# A nanobody against a Bacteroidota RING-type domain

The surface this nanobody covers is built mostly from short strands and loops, with a little helix at one edge. It offers aromatic and aliphatic side chains alongside exposed backbone groups that can form hydrogen bonds. It belongs to a RING-type domain-containing protein from Bacteroidota. All structures and effects described here come from a structural model, and remain plausible but untested predictions.

Target sequence: MAEVRIACPKCDWEPDGKPYWSCTCGHVWNTFDTGGRCPACKKQWEWTQCVVHAGGCLAMSPHLDWYRGLDEWLEEEISKIEVIVETS

Starting nanobody: EVQLVESGGGLVQAGESLRLSCAASGSIDDYESMGWYRQPPGKQREGVAAINVQQGEDYAESVKGRFAISKANAKNTVYLQMNSLRPEDTAVYYCKVWLSRNDYWGQGTQVTVSS

Predicted complex (target, then binder):
Amino acid sequence: MAEVRIACPKCDWEPDGKPYWSCTCGHVWNTFDTGGRCPACKKQWEWTQCVVHAGGCLAMSPHLDWYRGLDEWLEEEISKIEVIVETS
Amino acid sequence: EVQLVESGGGLVQAGESLRLSCAASGSIDDYESMGWYRQPPGKQREGVAAINVQQGEDYAESVKGRFAISKANAKNTVYLQMNSLRPEDTAVYYCKVWLSRNDYWGQGTQVTVSS
């Protein structure tokens, strides 16, 4: 069964649940709690800065690339739909 | 497009200081991340320090307390103050910025620290 985990696509640092990220509106939160959306002003952050002082790196990467195994998870879900169609 | 020009590298003795400059072709107020990477001889490029909109200043552990990143928006310039230099700080130092979904890199400036 495919799993999605959260890790930097460049250095594999896994966020620890702390709120390292600030929005331009001033709100500070854990961006992975909301899929990159600021809960205060609703701005969608398409890119996420890794955190070098917490053990990560300096890379800026697409927010979605942090969700490791996402493509594999999606392929598995699509194959379940294809199996249902073939058995009907 | 963003153009970046590094300067300030050179040959210094261990324990000395250098200040690197990175002059940008546009306003750095709009950059989402600005920072410095380095590539030591025979090794992979590694992150050193950055200023970014999502965290402020961030530093690699190996340079924390010795290096300080700063910017002068009026000059469109990012600086790296490097104090207490060690031979292992020897590397080509690259300025990098993140703007509009793209990384932009400088050409690099050599820093050599002799013991």

Numbering runs sequentially along each chain and follows no antibody scheme. Each candidate is made from the running best, initially the starting nanobody, and compared with it.

## The central strands and their flanks

The first candidate is Q54G+Q55E, in CDR2. The binder's Q54 lies against target W21, W45 and Q49 and hydrogen-bonds to the backbone of S22, W47 and Q49. Its Q55 touches target Q49 and V51 and bonds to the backbone of Q49 and C50. The pair is less likely to bind, by the model, which cannot place it reliably. Lost packing and added charge could both contribute.

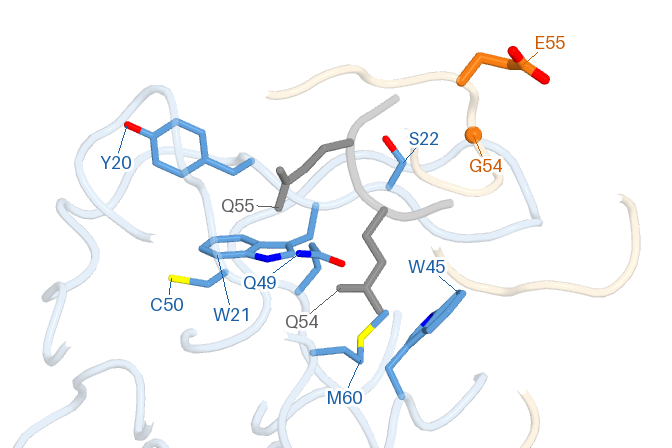
Q54G+Q55E overlaid on the earlier pose, with old side chains gray, new ones orange and target residues, including W21, W45 and Q49, blue. Each close-up shows one of several predicted models, with close polar atoms joined by dashes; the text follows the consensus of the predictions, so the two can differ.

S33A removes a hydroxyl from a CDR1 residue that only grazes target Q49 and M60. The result is a poorer predicted binder with an uncertain pose. Such light contacts do not explain the loss, though the hydroxyl may be useful near the target's glutamine.

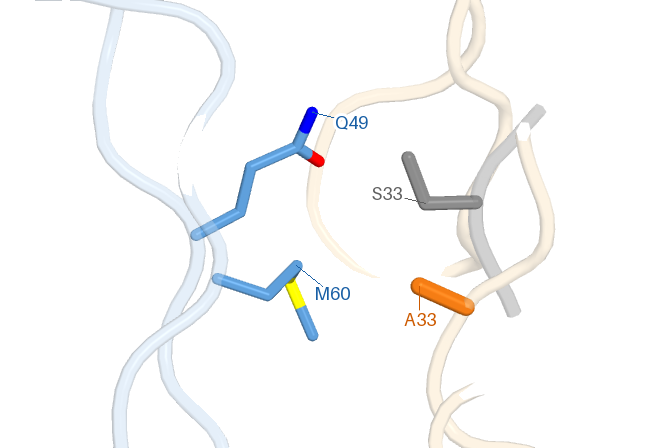
S33A beside target Q49 and M60.

Q54G alone removes the side chain that lies among target W21, W45 and Q49. It is inferior by the score, and no dependable pose emerges. Glycine can still make backbone hydrogen bonds, so the likely costs are the missing side-chain contacts and a looser loop.

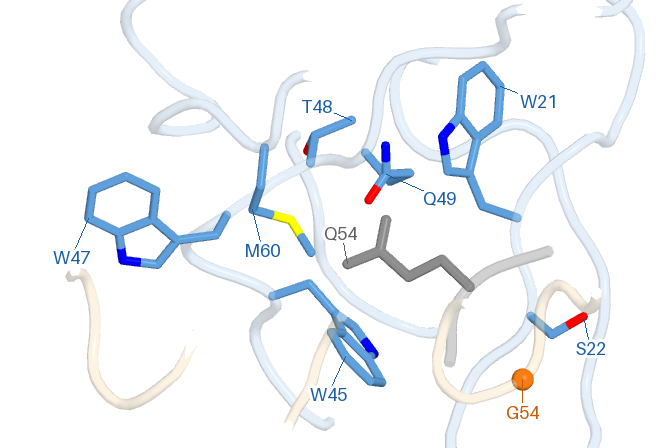
Q54G overlaid on the earlier pose, near target W21, S22, W45 and Q49.

N52F puts an aromatic ring where the binder's asparagine rests against target Q49. By the model, this candidate is less likely to bind, and its placement is unresolved. The ring may be too bulky for the space.

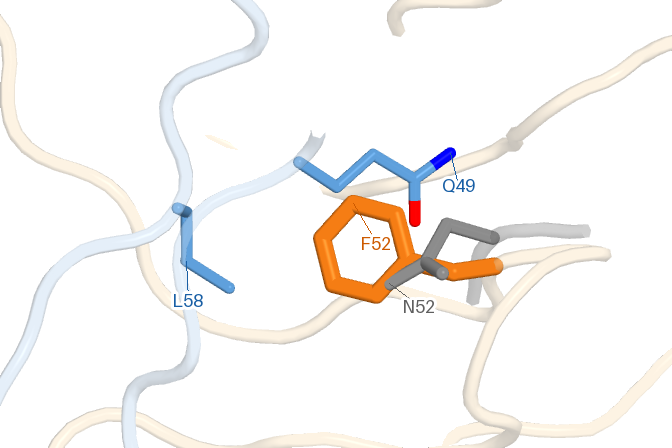
N52F with target Q49 and L58.

In CDR3, W98P replaces a tryptophan that leans on target W47 and M60. This is a poorer predicted binder, without a settled pose. Proline probably gives up much of that hydrophobic contact and may also distort the loop.

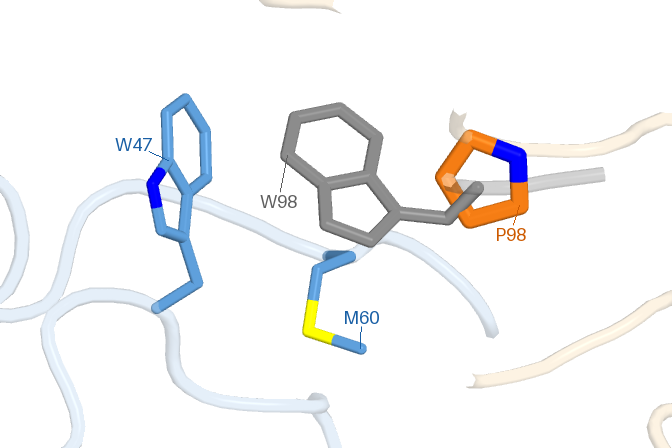
W98P overlaid on the earlier pose, with target W47 and M60.

## The helical edge

Q55E+D58N moves a negative charge along CDR2. The binder's Q55 bonds to the target backbone at Q49 and C50. Its D58 lies against target V52 and H53, bonding to the backbone of both and to the histidine side chain. The candidate is far inferior by the score and has no reliable pose. A carboxylate suits backbone NH groups but not carbonyls, so either exchange could upset the pairing.

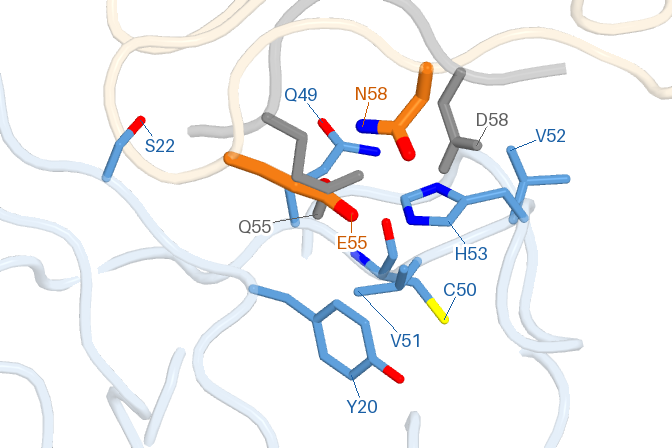
Q55E+D58N along target Q49, C50, V51, V52 and H53.

D58Q makes the side chain that bonds to target V52 and H53 longer and neutral. The model finds it less likely to bind and leaves its position in doubt. Both the reach and the charge of aspartate may matter at this short helix.

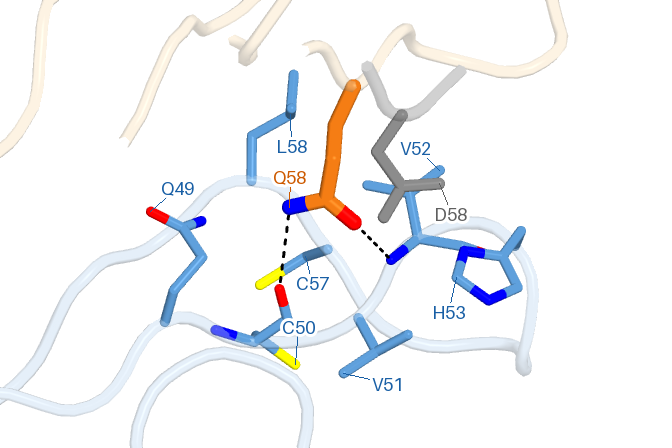
D58Q near target V52, H53 and L58.

E32F+D58G enlarges a CDR1 residue that brushes target M60 and removes the aspartate bonded to V52 and H53. It is a much poorer predicted binder, with no clear docking arrangement. Losing the aspartate's bonds is a plausible cause, but the phenylalanine's share is unknown.

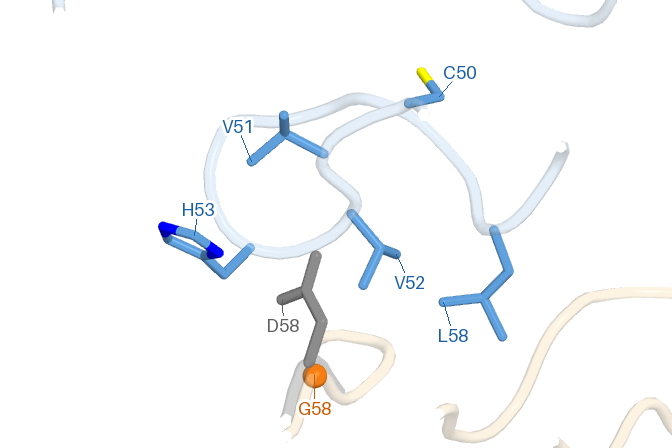
D58G overlaid on the earlier pose, beside target V52 and H53.

D58E+R101E lengthens the acid facing target V52 and H53 and reverses the charge of the binder's R101, which forms a salt bridge with target E46 and touches W47. The pair is inferior by the score and cannot be placed with confidence. The longer acid may overshoot its partners, or the other glutamate may repel target E46. None of these candidates is kept.

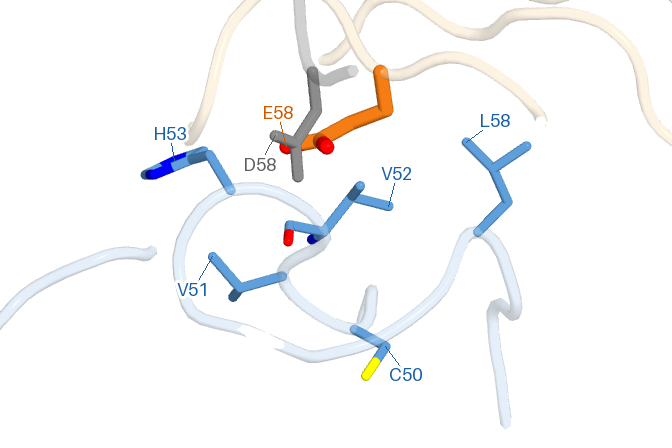
D58E with target V51, V52 and H53.

## CDR1 and the stretch along CDR2

M34I changes a CDR1 residue that has no persistent contact with the target. This candidate is more likely to bind, by the model, and becomes the running best. Isoleucine makes no lasting contact either, so the interface does not explain the gain. Better support for the loop from within the nanobody is one possibility.

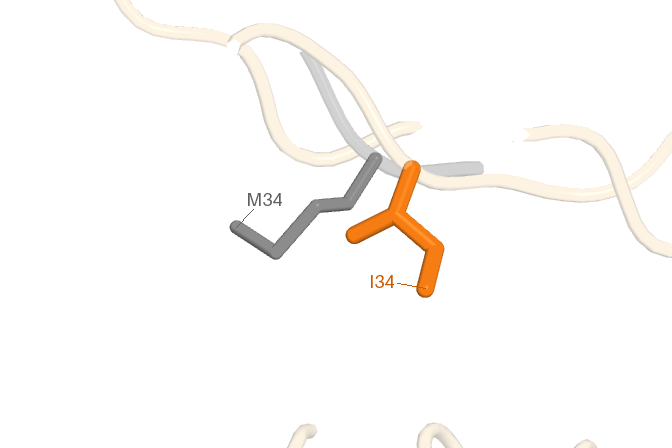
M34I, with no target residue close enough to be drawn.

S33W follows, at a serine now only skimming target Q49. It is far less likely to bind, by the model, and has no trustworthy pose. Tryptophan probably crowds the site. Since alanine also fares poorly, the position seems to need a side chain that is both small and polar.

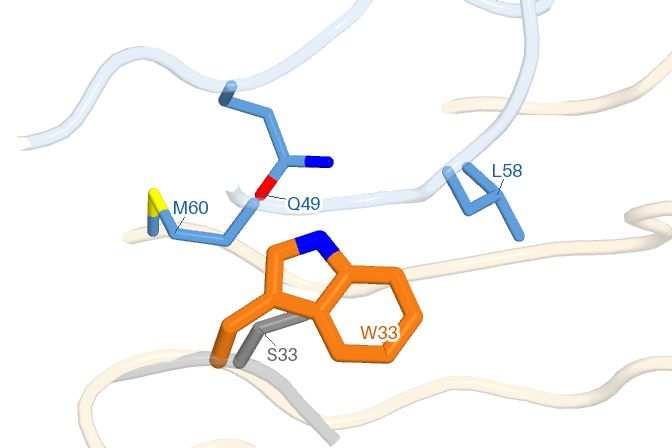
S33W overlaid on the earlier pose, near target Q49, L58 and M60.

Q55F+Y59E alters the binder's Q55, which bonds to the backbone of target Q49 and touches V51, and its Y59, which lightly meets target V52 and H53. The result is a much poorer predicted binder whose pose is undetermined. The rigid new ring may fit badly, or trading tyrosine for an acid may be costly; the pair cannot separate these explanations.

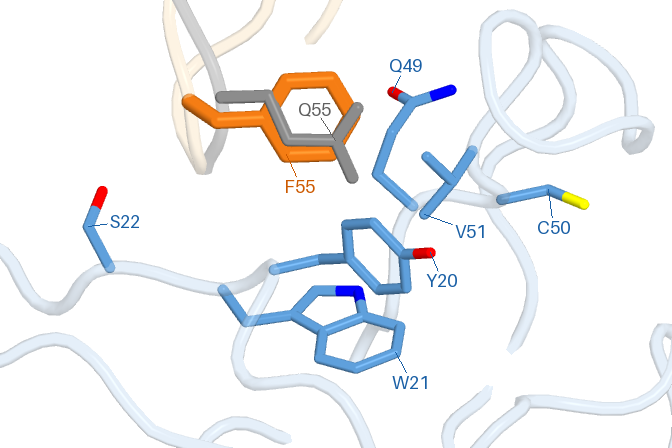
Q55F among target Y20, W21, Q49 and V51.

E32F+Q54Y introduces rings at the binder's E32, marginally in contact with target M60, and its Q54, set among target W21, W45 and Q49. By the score it is far inferior, and the model settles on no pose. Tyrosine may be unable to reproduce the glutamine's fit and backbone bonds, although E32F could also be responsible.

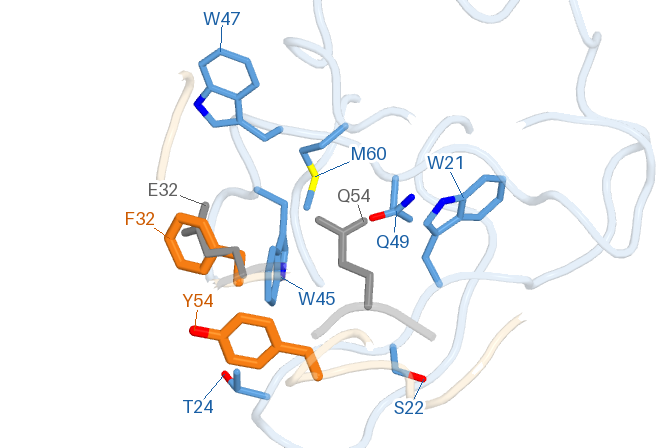
E32F+Q54Y overlaid on the earlier pose, with target W21, W45, Q49 and M60.

N52S+Y59F shortens the residue resting on target Q49 and takes the hydroxyl off the ring that grazes target V52 and H53. This better predicted binder becomes the running best, retaining M34I. Both new residues touch those same partners only lightly. Elsewhere, the binder's S33 gains a hydrogen bond to target Q49, its D58 meets target L58, and its Q55 shifts its bond from the backbone of target Q49 to that of Y20. A smaller residue at binder position 52 may let the loops settle, which fits the N52F result, but neither mutation is tested alone.

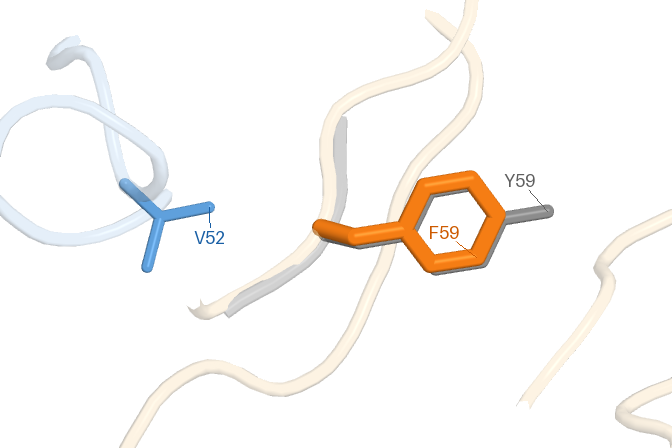
Y59F beside target V52.

## The aromatic patches

W98V puts a small branched side chain in place of the indole lying against target W47 and M60. The candidate is inferior by the score and is set aside. Valine still reaches both residues, and the binder's S52, V53 and R101 gain packing with target Q49, T24 and E46, respectively. However, the binder's S33 loses its bond to target Q49, and its framework Y37 loses both packing and a backbone bond at target L58. As with proline, the smaller surface seems a poor substitute for tryptophan, and here it may shift the binder's seating.

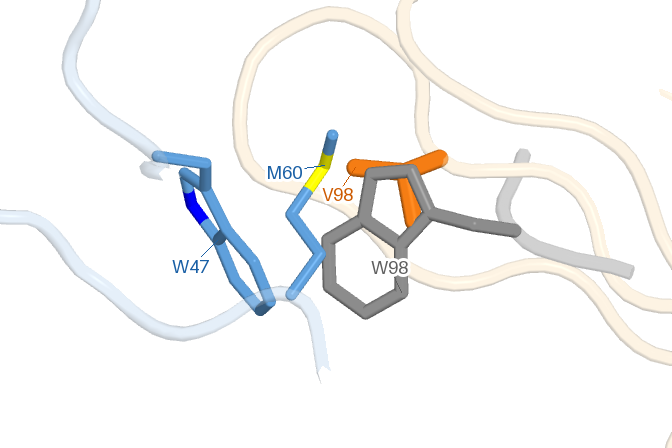
W98V with target W47 and M60.

Q55L replaces a glutamine that now bonds to the backbone of target Y20 and touches Q49 and V51. By the model it is far more likely to bind, and it becomes the running best. Leucine nestles among target Y20, W21, Q49 and V51. The binder's S52 gains a hydrogen bond to target Q49, and its F59 pairs backbone to backbone with target H53. Meanwhile, its Y37 loses a bond to the backbone of target A59, and its Q54 no longer packs against target Q49. This largely nonpolar pocket appears to prefer an aliphatic group. Glutamate and phenylalanine, tested only alongside other mutations, may be too polar and too bulky, respectively.

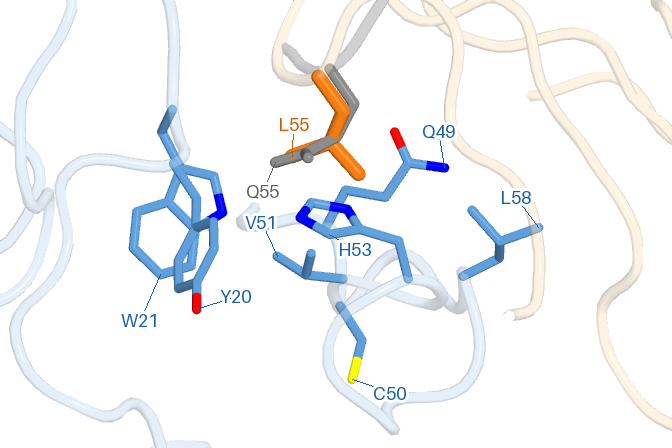
Q55L among target Y20, W21, Q49 and V51.

## The interface as a whole

The best design overall carries M34I+N52S+Q55L+Y59F. It is a far better predicted binder than the starting nanobody, and its interface is modelled with confidence.

Final nanobody: EVQLVESGGGLVQAGESLRLSCAASGSIDDYESIGWYRQPPGKQREGVAAISVQLGEDFAESVKGRFAISKANAKNTVYLQMNSLRPEDTAVYYCKVWLSRNDYWGQGTQVTVSS

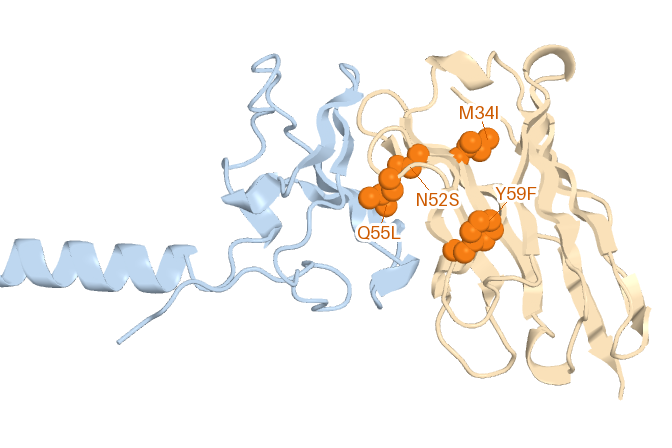
The final complex, with the target pale blue, the binder pale orange and side chains that differ from the start as orange spheres.

The predictions favor an interface centered on CDR2. The binder's Q54 and D58 act as polar anchors, the first at the target backbone of S22, W47 and Q49, the second at V52 and H53. Between them, leucine at binder position 55 fills the pocket by target Y20, W21 and V51. Small hydroxyl side chains at binder positions 33 and 52 suit target Q49, while the binder's W98 supplies a broad hydrophobic face for target W47 and M60.

Around this core, the favored design keeps Y37 and A50 against target L58, V53 against target W45, and R101 paired with target E46. It also carries isoleucine at binder position 34 and phenylalanine at 59, though the latter's own contribution is uncertain. The predictions argue against large rings at binder positions 33 and 52, removing the hydroxyl at 33, shrinking W98, and replacing either polar anchor, even with a close chemical relative.